# Case Study: A Minibinder on a Pentapeptide Repeat Protein

The target is a pentapeptide repeat-containing protein from Cyanophyceae, possibly a single domain of it.

Target sequence: MNQFLDQQPTHQPSNQQANQQANWELAKKLAVQTAAEQIARLKSGVAHWNQWRKAHPNIGIELLGAALSEINLSGADLSEADLRQANLSRANLGGADLVSSYLIGATLCDANLSGADLRGADLSLTHLAGADLRGADLRLANLNGADLREADLRGADLSLADLSLASLDFANLVGADLGEAILSETSLRTANVKEALFSENPGLSAHDKAYLISRGAVVPGNSQKVVANRPPNIRPETTLT

Starting minibinder, the first reference: MSKLSKLLERMIDIDETGNVNAQILKEVIMEVHEVREENAESEENPEEFSEVFELAYKLMKMVKKR

Every structure here is modelled, and every effect was computed by comparing the interfaces that a structure prediction model proposes; nothing was measured.

## 1. R36S

R36 lies on the binder's helix 2. Its side chain hydrogen-bonds to the backbone of target G105 and to target T107, and it also packs against T107 and H127. The mutation puts a short, neutral serine there.

Predicted affinity stays about level, so the reference keeps R36. The model does not settle on a dependable position for S36, so no replacement contacts can be named. The arginine's contacts, numerous as they look, may contribute little overall.

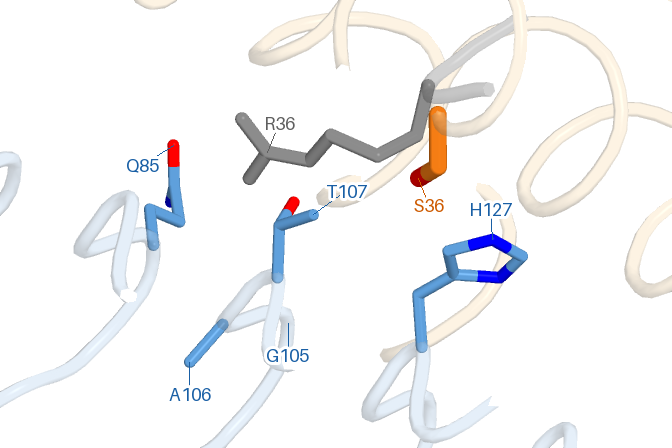
Close-up of R36S, with the old side chain gray, the new one orange, and target residues Q85, G105, A106, T107 and H127 blue. The close-ups each come from a single predicted structure, whose polar contacts are dashed; the text follows the consensus of the predictions, so the two can differ.

## 2. M60Y

M60, on helix 3, rests its flexible, greasy side chain on target L125 and N144. Tyrosine is larger, rigid and aromatic, and carries a hydroxyl group.

Predicted affinity falls, and M60 stays in the reference. The placement of Y60 is uncertain, so its contacts cannot be described. A plausible reason is size: the bulkier ring may not fit where methionine does.

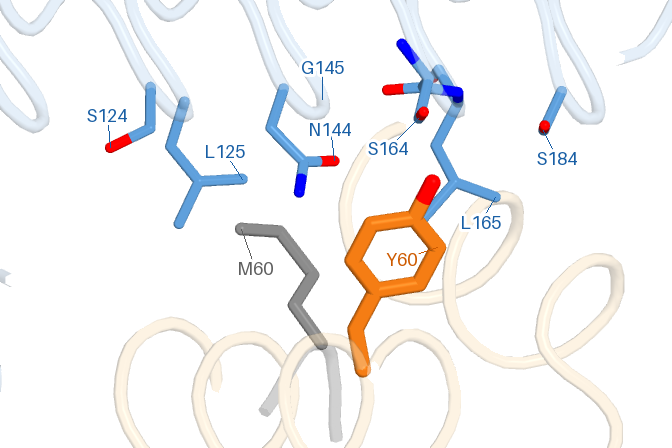
Close-up of M60Y, the mutant laid onto the earlier design's pose, near target residues S124, L125, N144, G145, S164, L165 and S184.

## 3. R36D

This mutant returns to R36, with its hydrogen bonds to T107 and the backbone of G105 and its packing on T107 and H127. Aspartate reverses the side chain's charge.

The change lowers predicted affinity, and R36 remains. D36 has no reliable modelled position. Since serine also gives up the arginine but costs little, lost contacts alone are a poor explanation; the negative charge itself is the likelier problem.

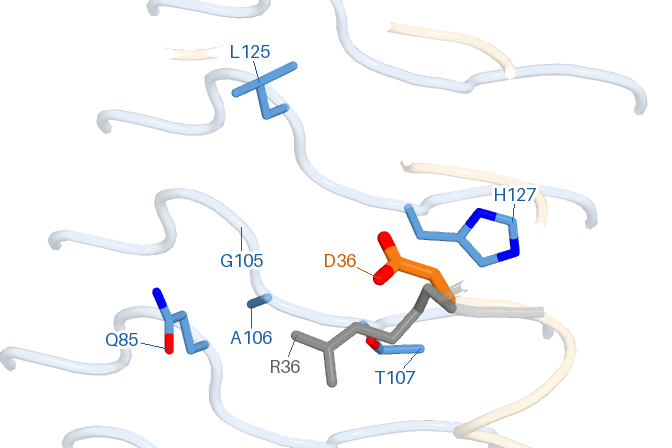
Close-up of R36D beside target residues Q85, G105, A106, T107, L125 and H127.

## 4. A40V/V63W

Two binder positions change together. A40, in the loop after helix 2, only grazes target N87 and S89. V63, on helix 3, has no lasting contact with the target. The mutations enlarge both side chains, the second far more than the first.

Predicted affinity rises by a large margin, and the double mutant becomes the reference. V40 now packs on target T107, while W63 covers L165, S184 and E185. Elsewhere, binder S50 gains a hydrogen bond to Q85, Y57 packs on S124 and M60 reaches L165; K26 loses its packing on L165, and S42 its backbone hydrogen bond to N87. The broad new tryptophan contact is a likely contributor, but the two mutations are not separated.

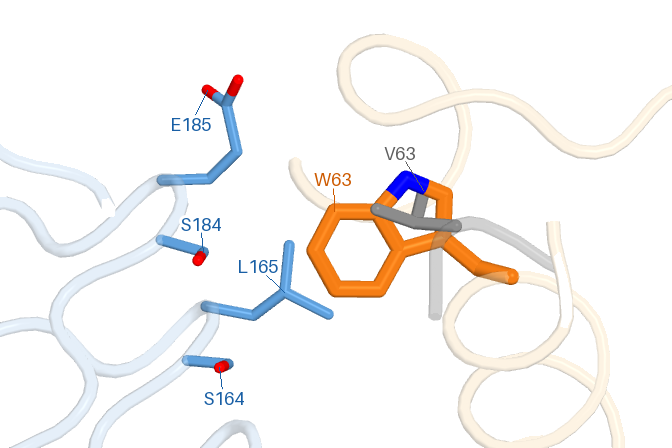
Close-up of V63W with target residues S164, L165, S184 and E185.

## 5. F53Y

F53, on helix 3, packs against target Q85, G105 and L125. Tyrosine keeps the aromatic ring and adds a hydroxyl group.

Predicted affinity rises, and Y53 enters the reference. The listed contacts are the same three as before, so they do not explain the gain. One possibility is that the added polarity suits a site that includes polar Q85 as well as greasy L125.

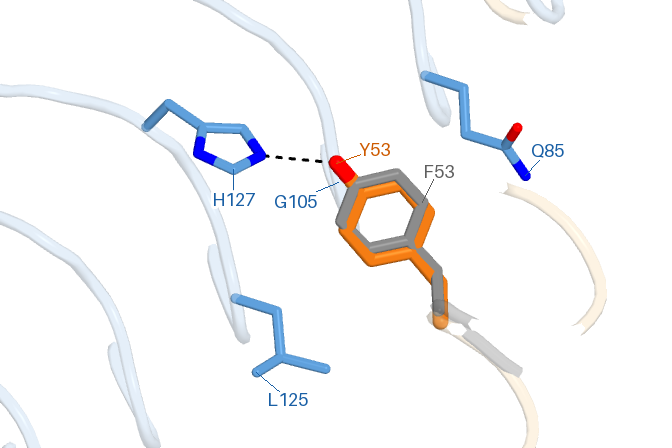
Close-up of F53Y against target residues Q85, G105, L125 and H127.

## 6. E41D/K64V

E41 sits in the binder's loop, where it makes only slight contact with target R90. K64, on helix 3, forms a salt bridge with target D162. The first mutation shortens an acid; the second swaps a positive charge for a small hydrophobic group.

This mutant is predicted to bind less well, and neither mutation is kept. D41 does form a salt bridge with R90, but V64 loses the one to D162 and merely brushes N144. The lost charge pairing at 64 may outweigh the new one at 41, though the pair cannot be disentangled.

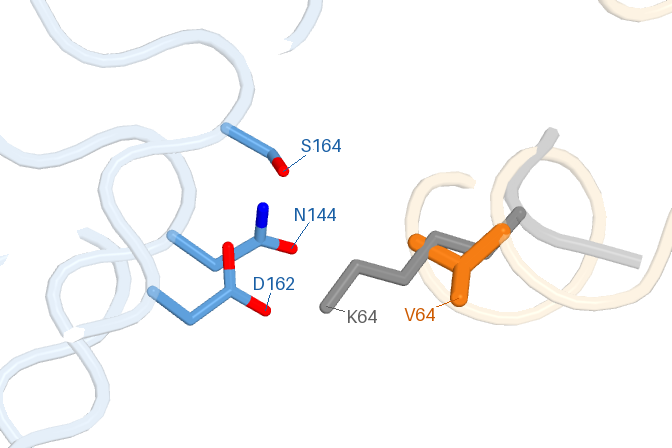
Close-up of K64V near target residues N144, D162 and S164.

## 7. K26N/H33P

Both positions are on helix 2. K26 packs on target E185 and forms a salt bridge with it. H33 packs on L125, H127, A146 and D147, and its side chain hydrogen-bonds to the backbone of G145. The mutations introduce a neutral asparagine and a proline.

Predicted affinity drops sharply, leaving the reference unchanged. Neither new side chain is placed with confidence. Asparagine cannot replace lysine's charge, and proline commonly disrupts helices, so either mutation could be harmful; their shares remain unknown.

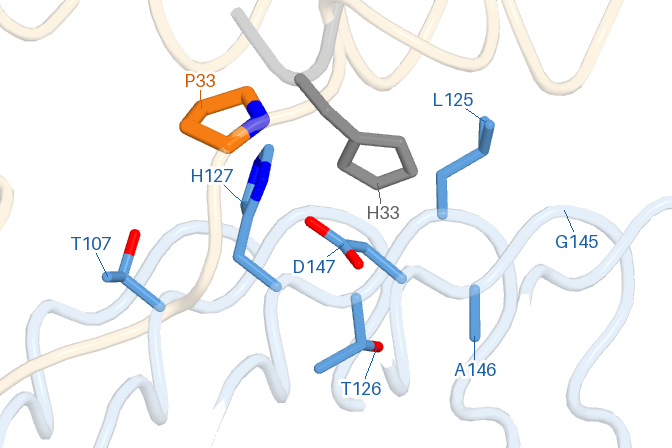
Close-up of H33P, the mutant laid onto the earlier design's pose, near target residues T107, L125, T126, H127, G145, A146 and D147.

## 8. S50W/W63S

On helix 3, S50 hydrogen-bonds to target Q85, and W63 packs on target L165, S184 and E185. The mutant puts a tryptophan at the first position and a serine at the second.

The result is a large predicted loss, and the reference stands. The model gives no trustworthy placement for either new residue. Serine is too small to cover the surface that tryptophan covered, a likely part of the loss, but the bulky W50 may also contribute.

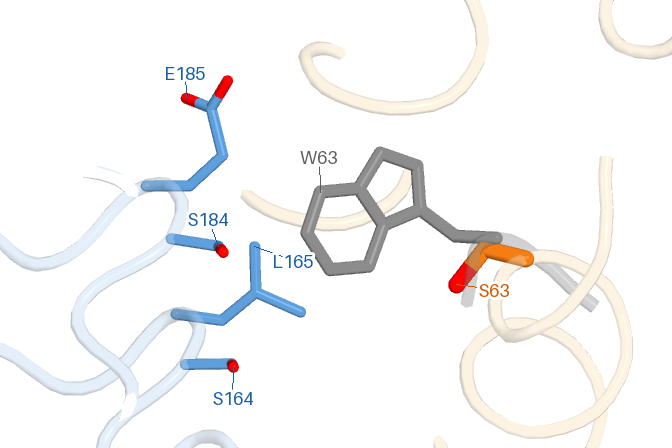
Close-up of W63S with target residues S164, L165, S184 and E185.

## 9. Y53F/M60I

Y53 packs on target Q85, G105 and L125; M60 packs on L125, N144 and L165. This mutant takes the hydroxyl group off the first and gives the second a branched hydrophobic side chain.

Predicted affinity is essentially unchanged, so Y53 and M60 are retained. Both new residues keep all the contacts of the old ones, and binder Y57 gains a hydrogen bond to target D122. The similar shapes and greasy character may account for the even result, though opposing effects could also be hidden in it.

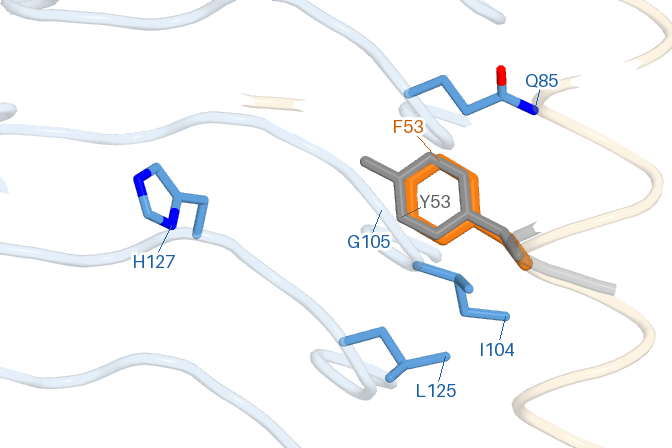
Close-up of Y53F alongside target residues Q85, I104, G105, L125 and H127.

## 10. S50D/Y57Q

S50 hydrogen-bonds to target Q85. Y57, also on helix 3, makes only light contact with S124, L125 and N142. The mutations bring in an acid and a flexible, polar amide.

Again the prediction barely moves, and the reference is not replaced. D50 preserves the hydrogen bond to Q85, while Q57 packs on I104 and hydrogen-bonds to S124. Polar side chains seem able to serve at both positions, at least in this combination.

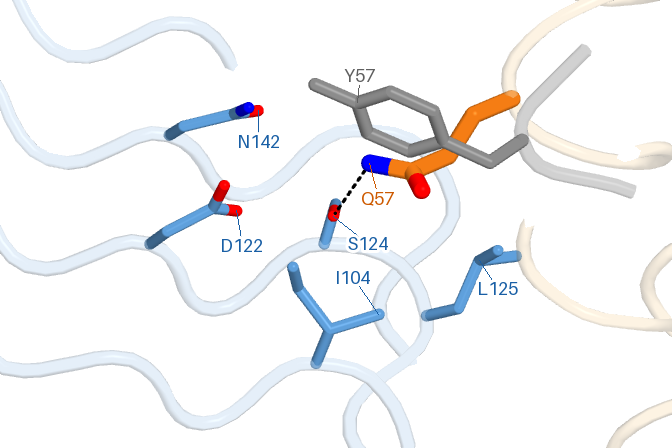
Close-up of Y57Q near target residues I104, D122, S124, L125 and N142.

## 11. F49R/M60I

F49, at the start of helix 3, scarcely meets target Q85. M60 still packs on L125, N144 and L165. Arginine replaces the first, and isoleucine is tried again at the second.

Predicted affinity rises, and both mutations join the reference. R49 touches Q85 no more than F49 did, and I60 repeats methionine's contacts. Y57 now packs on I104 and hydrogen-bonds to D122, while binder E37 comes near the like-charged D147. These contacts do not clearly explain the gain, nor does the pair show which mutation supplies it.

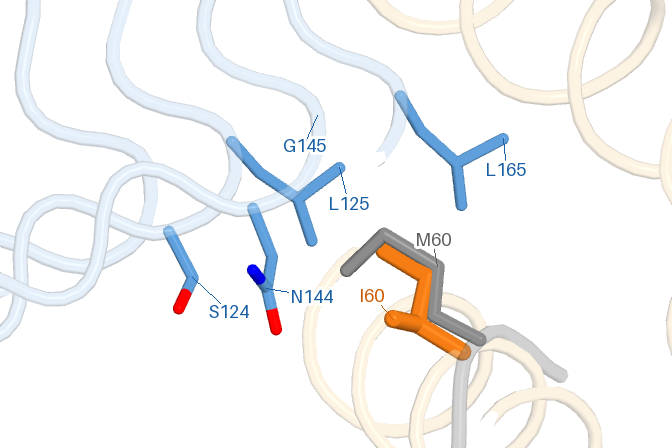
Close-up of M60I with target residues S124, L125, N144, G145 and L165.

## 12. I60V

I60 packs on target L125, N144 and L165. Valine is also branched and hydrophobic, but one carbon smaller.

Predicted affinity falls, so I60 stays. V60 keeps N144 and L165 but loses L125. Nearby, W63 gains packing on S164 and Y57 loses its packing on D122. The smaller side chain probably fills the greasy site less completely.

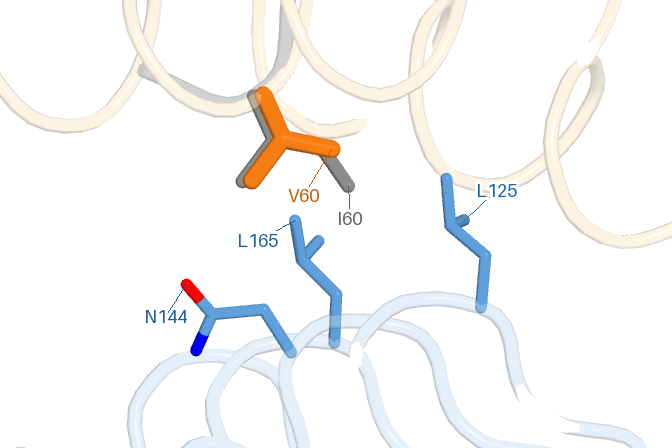
Close-up of I60V beside target residues L125, N144 and L165.

## 13. K26T/Y57N

K26 packs on and forms a salt bridge with target E185. Y57 packs on I104, D122 and S124 and hydrogen-bonds to D122. Both are exchanged for smaller, neutral polar residues.

The predicted loss is large, and the reference holds. T26 only skims L165; N57 retains a hydrogen bond to S124 but no packing, and I60 loses L125. Missing charge at 26 and missing bulk at 57 are both reasonable suspects.

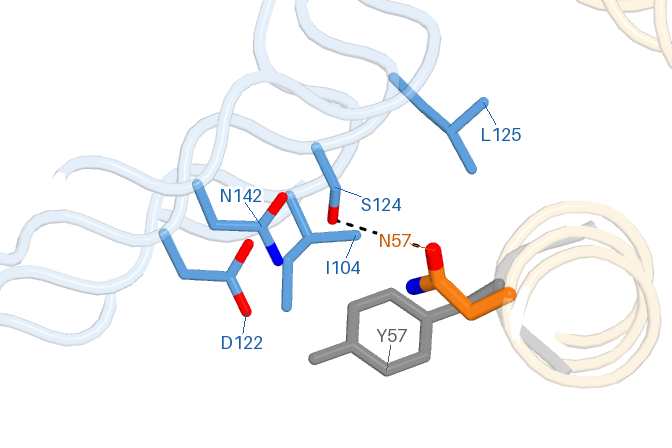
Close-up of Y57N near target residues I104, D122, S124, L125 and N142.

## 14. N21Q/E37A

N21, in a loop, has no steady contact with the target. E37, on helix 2, forms a salt bridge with target R149 but also lies close to the like-charged D147. The mutations lengthen the first side chain and remove the charge from the second.

Predicted affinity holds steady, and N21 and E37 remain. Neither Q21 nor A37 makes a steady contact. R49 gains a hydrogen bond to Q85, W63 packs on S164, and Y57 loses its packing on D122. At 37, attraction to R149 and repulsion from D147 may roughly cancel.

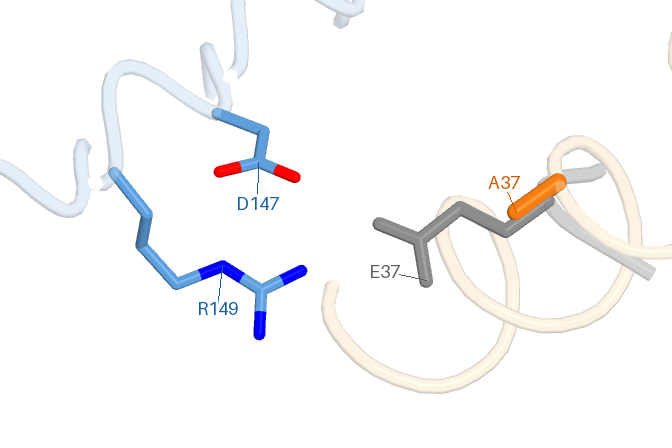
Close-up of E37A with target residues D147 and R149.

## 15. K26Y/W63H

K26 holds its salt bridge with target E185, and W63 packs on L165, S184 and E185. Tyrosine replaces the lysine, and histidine the tryptophan.

Predicted affinity plunges, and neither mutation is adopted. Y26 packs on L165 and S187, and other helix 2 residues gain contacts: M30 with S167, and H33 with A146 and the backbone of D147. H63, however, hardly touches E185, and Y57 loses packing on D122. The new contacts apparently do not make up for the lost charge and the smaller ring.

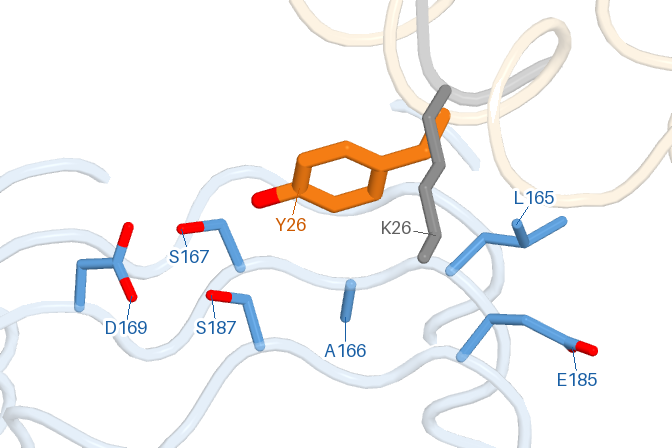
Close-up of K26Y near target residues L165, A166, S167, D169, E185 and S187.

## 16. E41N

E41, in the loop, now hydrogen-bonds to target N87. Asparagine is shorter and has no charge.

Predicted affinity falls, and E41 is kept. N41 has no steady contact with the target, although W63 gains packing on S164. The loss of glutamate's length and charge is the likely cause.

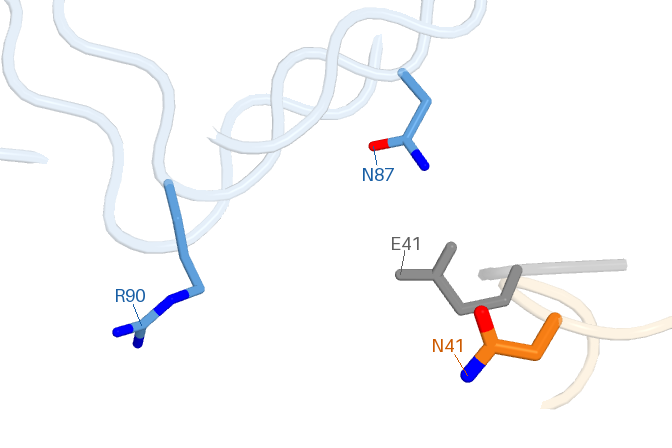
Close-up of E41N with target residues N87 and R90.

## The final design

The best design overall is the reference set by F49R/M60I, which also carries A40V, V63W and F53Y. Its predicted affinity is far above that of the starting design.

Final binder sequence: MSKLSKLLERMIDIDETGNVNAQILKEVIMEVHEVREENVESEENPEERSEVYELAYKLIKMWKKR

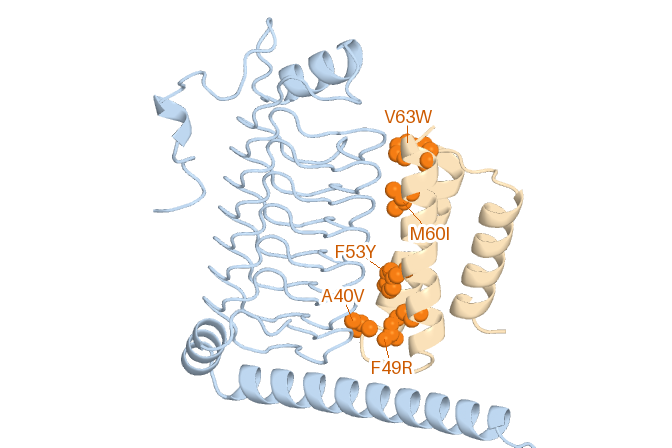
The whole final complex, with the target pale blue, the binder pale orange, and side chains that differ from the start shown as orange spheres.

## What this target wants from a binder

The predictions favor a greasy centre on helix 3, flanked by well-placed charges. Position 63 appears to want a large aromatic: tryptophan arrives with a large gain, and mutants with serine or histidine there lose heavily, though always alongside a second mutation. Position 60 favors a mid-sized hydrophobic side chain over target L125, N144 and L165; tyrosine and valine each do worse alone. Position 53 suits an aromatic, with tyrosine preferred over phenylalanine in the one direct comparison.

Position 26 probably needs lysine to pair with target E185. Asparagine, threonine and tyrosine all accompany large losses, but never as single mutations. Lysine at 64, facing D162, looks useful on similarly shared evidence. Glutamate at 41 is better supported, since asparagine alone is worse.

Other positions are more forgiving. Serine is tolerated at 36, where aspartate is not; E37 seems dispensable; and polar residues can serve at 50 and 57, although asparagine at 57 appears in a poor pair. The predictions advise against shrinking W63 or I60, removing the charge at 26, or placing an acid at 36. Proline at 33 and tryptophan at 50 are also best avoided, with less certainty, because neither was tested alone.